# Side-chain replacements in a minibinder against a Spiruromorpha MADF domain-containing protein

The binder covered a surface formed by the N-terminal segment of the target, a helical face rich in arginine, and a tryptophan-bearing loop near the C-terminus. The target was a MADF domain-containing protein from Spiruromorpha, possibly a single domain of it, and the binder was a 68-residue minibinder that met it with two helices. All structures and changes in binding described here were predicted, and none was measured.

Target sequence: MSSETMVWTDAMREILIKSVQRQECIWNFSNVDYRNATKKRQIFWEIAQEMSEMFGLALKGTHTSRQWQHLRDQYRRAKRRMELSTVQIKPWRFMHMLKFTDATDLAEANDPM

Starting binder sequence: MEERRKKIREIYKFYIPNMAFLMELLEEYLEELKKAKSKEERKRLLEKIIYTLQDMISAHIEFLKKAQ

This is the structural model for those sequences.
Amino acid sequence: MSSETMVWTDAMREILIKSVQRQECIWNFSNVDYRNATKKRQIFWEIAQEMSEMFGLALKGTHTSRQWQHLRDQYRRAKRRMELSTVQIKPWRFMHMLKFTDATDLAEANDPM
Amino acid sequence: MEERRKKIREIYKFYIPNMAFLMELLEEYLEELKKAKSKEERKRLLEKIIYTLQDMISAHIEFLKKAQ
Repeated sequence: MSSETMVWTDAMREILIKSVQRQECIWNFSNVDYRNATKKRQIFWEIAQEMSEMFGLALKGTHTSRQWQHLRDQYRRAKRRMELSTVQIKPWRFMHMLKFTDATDLAEANDPM
Repeated sequence: MEERRKKIREIYKFYIPNMAFLMELLEEYLEELKKAKSKEERKRLLEKIIYTLQDMISAHIEFLKKAQ
């Protein structure tokens, strides 16, 4: 049915980021549904359906949720690289789009589950 | 001619730092892969490596489009 490895373009990454940003429970740890795994899975499924229609693909909710996890990991590492650098360096190209996740990154660092 | 060369230099300044970050990221994932203890951890790291390589290709394509 669908491929285990999807080819992600920058256009797809940008749409995914914007779609997640509109769904506050995915990134705002203060949201009442932040720890609601069922609702998050439904949201990623809905994003996958929307993106599949937009790009002519057959994305599953696991494709969008895994790519989101990868983008979050890349963002954290990009931030760490900038924080540890002794010289000013250019930001990673998705850095500005992902700034809305900063509160969640701090919460995860302080609360290792 | 002069304006085109200036534009290419500005795009190049953006391309090189982003590619350097992606190379460092790839190296980090490869080191973690050497230390991975389970098939599930190795599978997730391989996915991250694949997507990082795709990101590097996307960055290169965007550079070529803007440098025309």

Each design was made from, and compared with, the best design up to that point, termed the parent sequence. All replacements were in the binder.

## 1. Leu25 to Gly

Leu25, in the first helix, lay against target Gln74 and Arg77. As a result of its replacement with Gly, predicted affinity rose substantially, and this design became the parent sequence.

Gly25 only grazed target Arg77, which now hydrogen-bonded to the backbone of binder Phe21 and gave up its contacts with binder Glu28 and Tyr29. Glycine usually destabilizes a helix, but removing the side chain may have let this one settle better against the target.

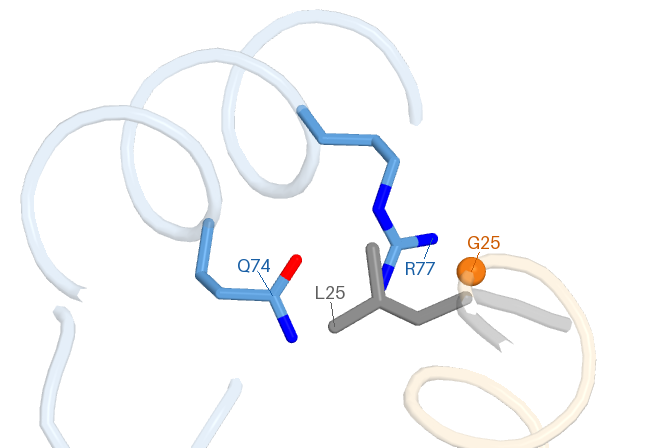
Leu25 to Gly beside target Gln74 and Arg77, with the old side chain in gray, the new residue in orange and the target in blue. These views use one predicted model apiece and draw its polar contacts as dashes; the discussion ignores those that don't recur across predictions.

## 2. Tyr51 to Phe and Gln54 to Glu

In the second helix, Tyr51 rested on target Arg66 and His70, while Gln54 touched target Val7 and hydrogen-bonded to the backbone of Met6 and Trp8. Modelled in complex with the target, the double variant appeared to be a much weaker binder and was discarded.

Phe51 kept the packing, but Glu54 held no stable contact. Glutamate cannot donate hydrogen bonds to backbone carbonyls as glutamine can, which may have contributed, although the two replacements were not separated.

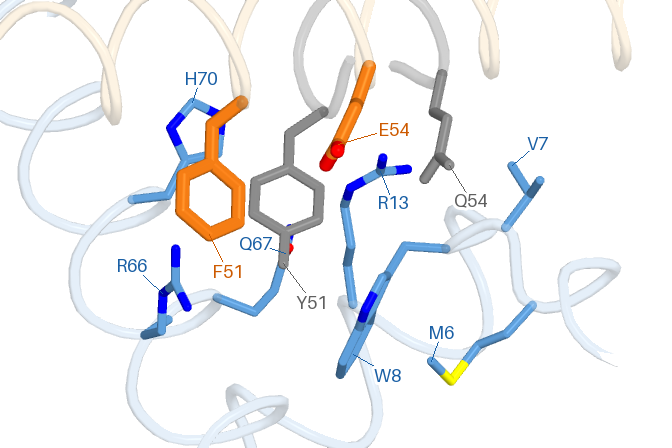
Tyr51 to Phe and Gln54 to Glu, with target Met6, Val7, Trp8, Arg66 and His70.

## 3. Ile50 to Val

Ile50, in the second helix, leaned on target Thr5. Its replacement with Val was predicted to be binding-neutral and was not kept. The shorter side chain made no lasting target contact, suggesting that this peripheral packing contributed little.

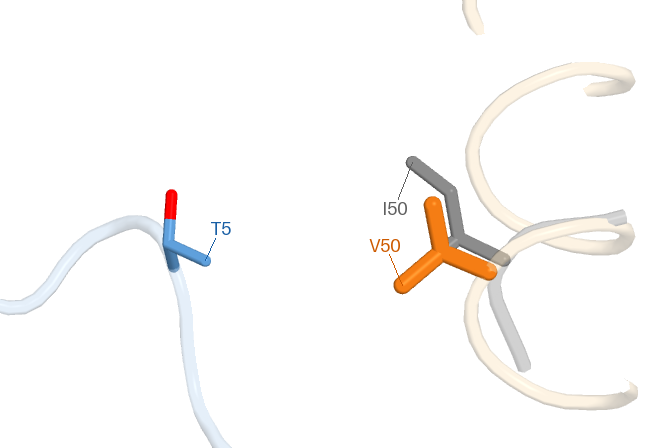
Ile50 to Val beside target Thr5.

## 4. Phe14 to Tyr and Leu22 to Tyr

Both positions lay in the first helix, where Phe14 brushed target Lys90 and Leu22 was only loosely in contact with target Gln74, Arg77, Trp92 and Arg93. Computed affinity went up, and the design became the parent sequence.

Tyr14 remained marginal, whereas Tyr22 packed against target Trp92 and hydrogen-bonded to both it and Arg93. Binder Tyr29 and Asp55 gained hydrogen bonds to target Gln74 and His70, respectively. A ring tipped with a hydroxyl plausibly suited this partly aromatic, partly polar site, but neither tyrosine was tested alone.

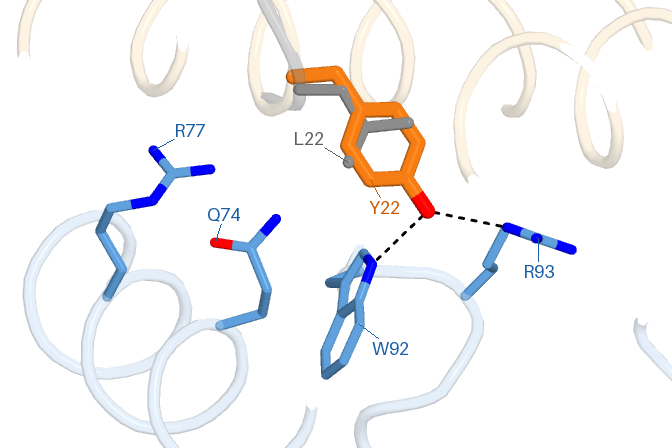
Leu22 to Tyr among target Gln74, Arg77, Trp92 and Arg93.

## 5. Ala20 to Ile and Phe21 to Tyr

Ala20 lay at the edge of target Arg81, and its first-helix neighbor Phe21 nestled among target Gln74, Arg77, Ala78, Arg81 and Trp92. With Ile and Tyr in their places, predicted affinity was neither gained nor lost, and the parent sequence stood.

Ile20 stayed peripheral. Tyr21 preserved the ring's packing and added hydrogen bonds to target Gln74, which perhaps only repaid the cost of taking a hydroxyl out of water.

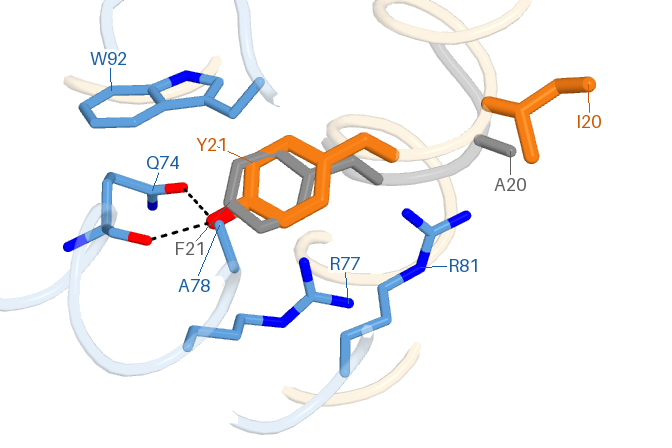
Phe21 to Tyr and Ala20 to Ile, with target Gln74, Arg77, Ala78, Arg81 and Trp92.

## 6. Tyr22 to Asn and Gln54 to Asp

Tyr22 engaged target Trp92 and Arg93, and Gln54 bonded to the backbone of target Met6 and Trp8. The modelled variant seemed no different as a binder and was not carried forward.

Asn22 lost the ring's packing and hydrogen bonds. Asp54 kept a bond to the target Trp8 backbone, touched Val7 and formed a salt bridge with Arg13, while binder Asp55 shifted toward target Trp92 and Arg93. Gains in the second helix may have offset a loss in the first.

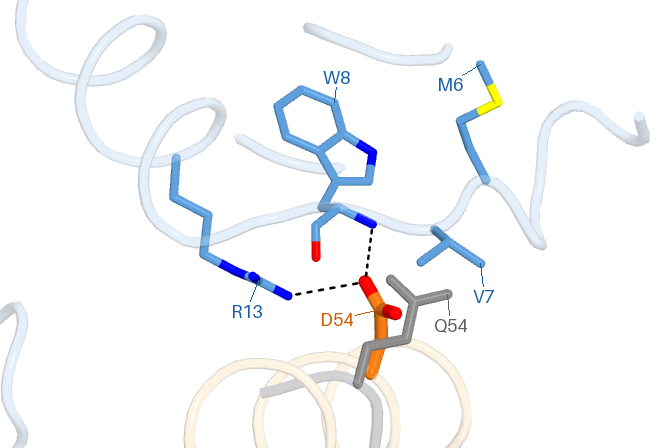
Gln54 to Asp beside target Met6, Val7, Trp8 and Arg13.

## 7. Tyr22 to Gln and Asp55 to Ala

Tyr22 bonded to target Trp92 and Arg93, while Asp55, in the second helix, formed a salt bridge with target Arg13 and hydrogen bonds with His70 and Arg93. Replacing both was a large predicted loss for binding, and the design was discarded.

Gln22 bonded to target Gln74 instead, and Ala55 scarcely reached Arg13. Binder Asn18 also lost hold of target Pro91 and Trp92. Weakening several links to that loop at once may have been more than the interface could absorb.

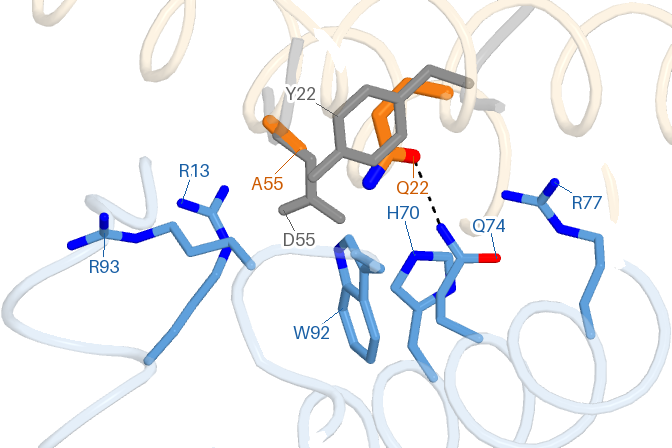
Tyr22 to Gln and Asp55 to Ala, with target Arg13, His70, Gln74, Trp92 and Arg93.

## 8. Glu47 to Asp

Glu47, in the second helix, formed a salt bridge with target Arg66. Computed affinity stayed flat with Asp, which was not adopted. The shorter acid found no consistent partner, so the bridge was probably worth little, as is common for ion pairs near solvent.

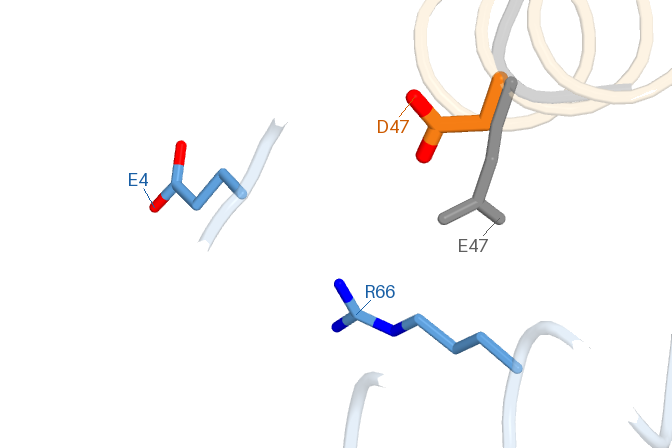
Glu47 to Asp near target Glu4 and Arg66.

## 9. Ser58 to Trp

Ser58, in the second helix, hydrogen-bonded to target Arg13. As a result of its replacement with Trp, much of the predicted affinity was lost, and the parent sequence was retained.

Trp58 bonded to the target Trp8 backbone and packed on Thr9, but no longer bonded to Arg13. The indole was probably too bulky for this polar site, despite its new contacts.

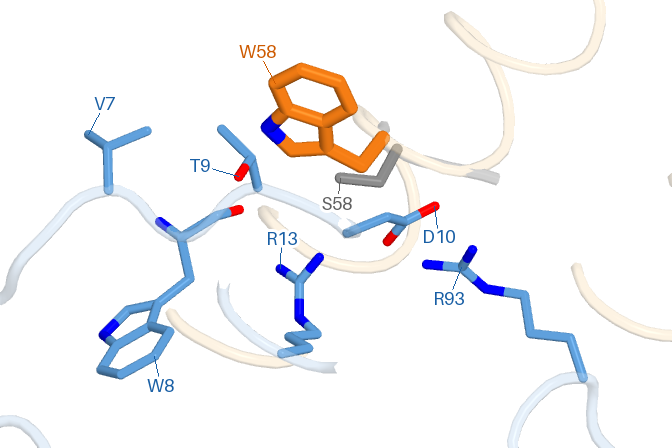
Ser58 to Trp beside target Trp8, Thr9, Asp10 and Arg13.

## 10. Asp55 to Ser

Asp55 linked target Arg13, His70 and Arg93. The Ser variant, modelled with the target, appeared to bind about as well as the parent sequence and was not kept.

Ser55 made only glancing contact with target Arg13, but binder Thr52 and Ser58 gained hydrogen bonds to target Gln74 and the Trp8 backbone, respectively, as other bonds lapsed. The charge thus seemed dispensable, perhaps because the surrounding polar network could rearrange.

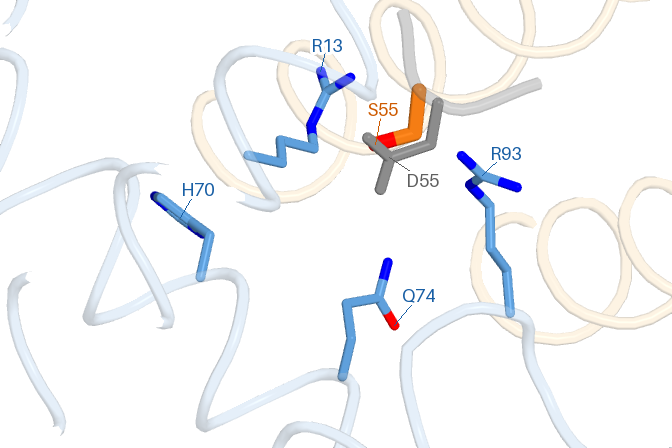
Asp55 to Ser among target Arg13, His70, Gln74 and Arg93.

## 11. Glu24 to Ile and Tyr51 to Glu

Glu24, in the first helix, packed and formed a salt bridge with target Arg81, and Tyr51 lay on target Arg66 and His70. Together the replacements were a severe predicted loss for binding and were dropped.

The variant could not be placed reliably on the target, so no new contacts could be assigned. Losing an ion pair on one helix and nonpolar packing on the other was a possible cause, with the share of each unknown.

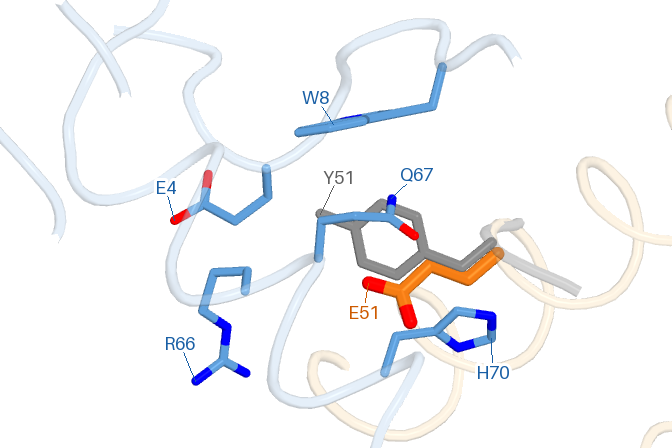
Tyr51 to Glu, laid onto the pose of the parent sequence, near target Arg66, Gln67 and His70.

## 12. Glu28 to Ile and Tyr51 to His

Glu28, in the first helix, only skimmed target Arg77, while Tyr51 covered target Arg66 and His70. Computed affinity went sharply down, and the parent sequence was unchanged.

Ile28 remained marginal. His51 kept contact with target His70 and bonded to Gln67 but left Arg66, and binder Glu47 came near the like charge of target Glu4. A more polar residue may have suited position 51 poorly, though removing an acid near target Arg77 could also have mattered.

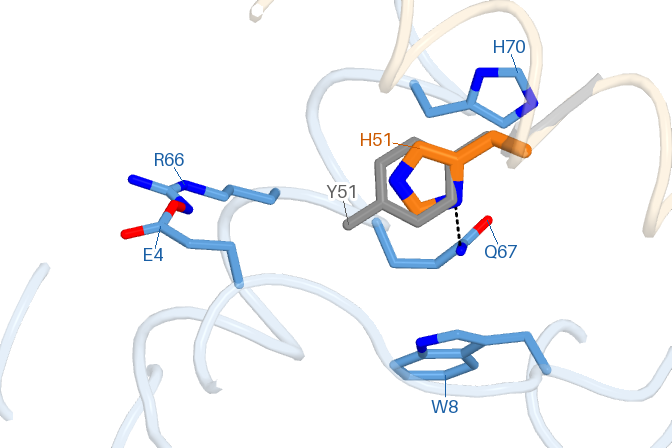
Tyr51 to His among target Glu4, Trp8, Arg66, Gln67 and His70.

## 13. Phe21 to Met and Asp55 to Gly

Phe21 filled the pocket between target Gln74, Arg77, Ala78, Arg81 and Trp92, and Asp55 contacted target Arg13, His70 and Arg93. As a result of the two replacements, predicted affinity fell steeply, and neither was kept.

Met21 stayed in the pocket but lost the packing on target Gln74 and the backbone bond to Arg77. Gly55 hardly contacted the target. Loss of the ring or a more flexible second helix could each have been responsible.

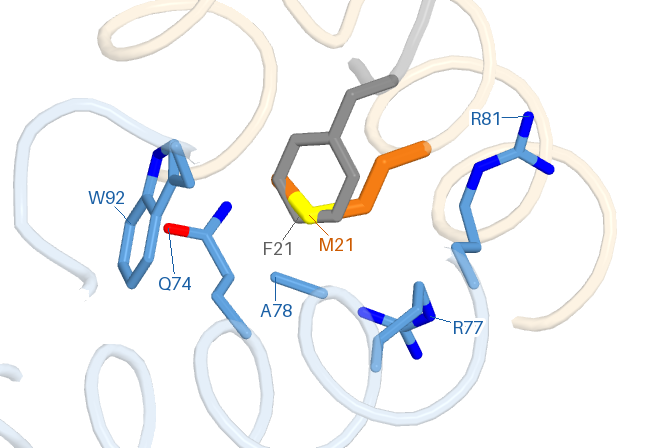
Phe21 to Met among target Gln74, Arg77, Ala78, Arg81 and Trp92.

## 14. Ala20 to Glu and Gln54 to Asn

Ala20 sat at the fringe of target Arg81, and Gln54 bonded to the backbone of target Met6 and Trp8. The modelled variant was seemingly a stronger binder and became the parent sequence.

Asn54 bonded to the target Trp8 backbone and to Arg13, and binder Ser58 also gained a bond to that backbone. The shorter amide may have fitted this site more closely. Glu20 made little direct contact, but its charge could have complemented the nearby target arginines, so the credit could not be divided.

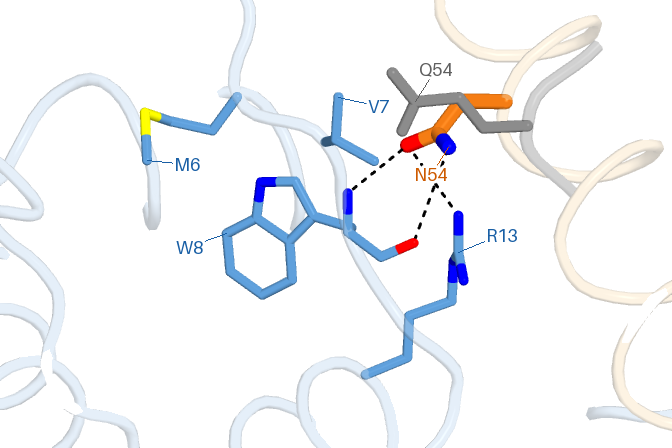
Gln54 to Asn beside target Met6, Val7, Trp8 and Arg13.

## 15. Phe21 to Met

Phe21, still enclosed by target Gln74, Arg77, Ala78, Arg81 and Trp92, was now replaced alone. The change was a large predicted loss for binding and was rejected.

Met21 touched the same residues, but the backbone bond to target Arg77 disappeared. Since Tyr had been tolerated, the pocket probably favored a flat, rigid ring against its arginines and tryptophan. This replacement could by itself have accounted for the result of design 13.

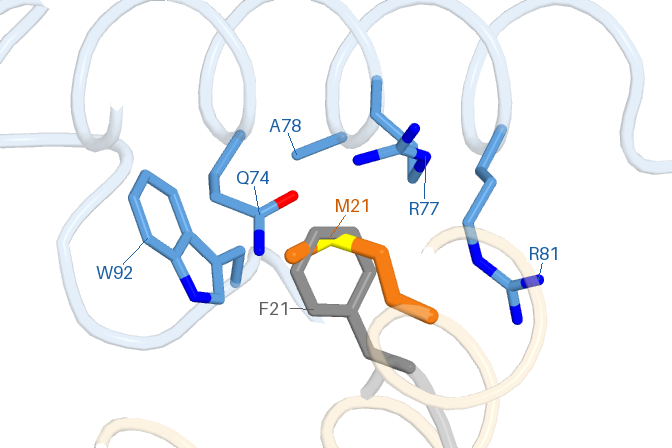
Phe21 to Met with target Gln74, Arg77, Ala78, Arg81 and Trp92.

## 16. Tyr51 to Leu

Tyr51 lay across target Arg66, Gln67 and His70. With Leu, computed affinity remained level, and the parent sequence was retained.

Leu51 packed only on target His70, while binder Asn54 traded its bond to target Arg13 for packing on Trp8. Neither ring nor hydroxyl seemed essential here. This pointed to Glu54 as the likelier liability in design 2, although the parent sequences differed.

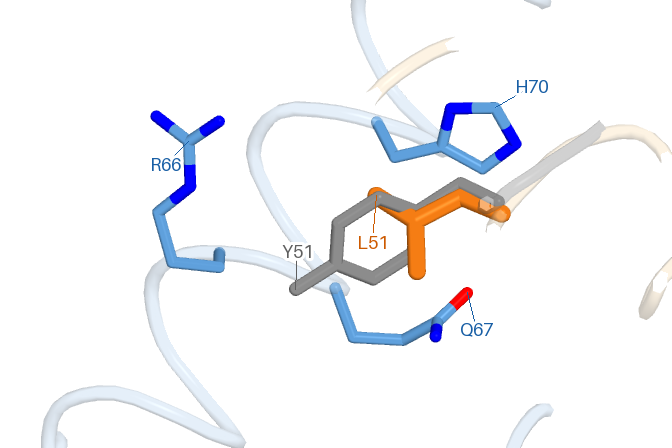
Tyr51 to Leu beside target Arg66, Gln67 and His70.

## The final design and the preferences of the target

Design 14 was the best overall, with a confidently modelled interface and far stronger predicted binding than the starting binder. It carried Phe14 to Tyr, Ala20 to Glu, Leu22 to Tyr, Leu25 to Gly and Gln54 to Asn.

Final binder sequence: MEERRKKIREIYKYYIPNMEFYMEGLEEYLEELKKAKSKEERKRLLEKIIYTLNDMISAHIEFLKKAQ

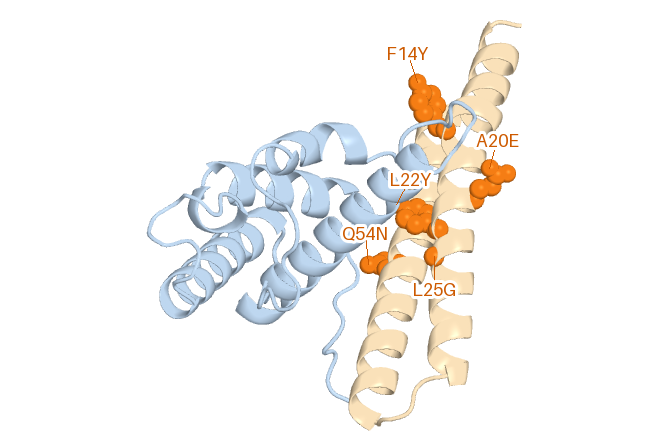
The final complex, with the target in pale blue, the binder in pale orange and the side chains that differ from the start as orange spheres.

On the first helix, the predictions favored an aromatic ring at binder position 21, in the pocket around target Arg77 and Trp92, and Gly over Leu at position 25. Tyr22, against target Trp92 and Arg93, was favored as part of a pair of replacements. Glu24 paired with target Arg81 but was never varied alone.

On the second helix, they favored short polar side chains at positions 54 and 58, facing the target Trp8 backbone and Arg13. Position 51 accepted Tyr or Leu against target His70, and position 55 accepted Asp or Ser. The contacts of Glu47 and Ile50 mattered little.

The clearest replacements to avoid were Met at 21 and Trp at 58. The predictions also disfavored designs with Glu or His at 51, Glu at 54, or Gln at 22 together with Ala at 55, though these were seen only in double replacements.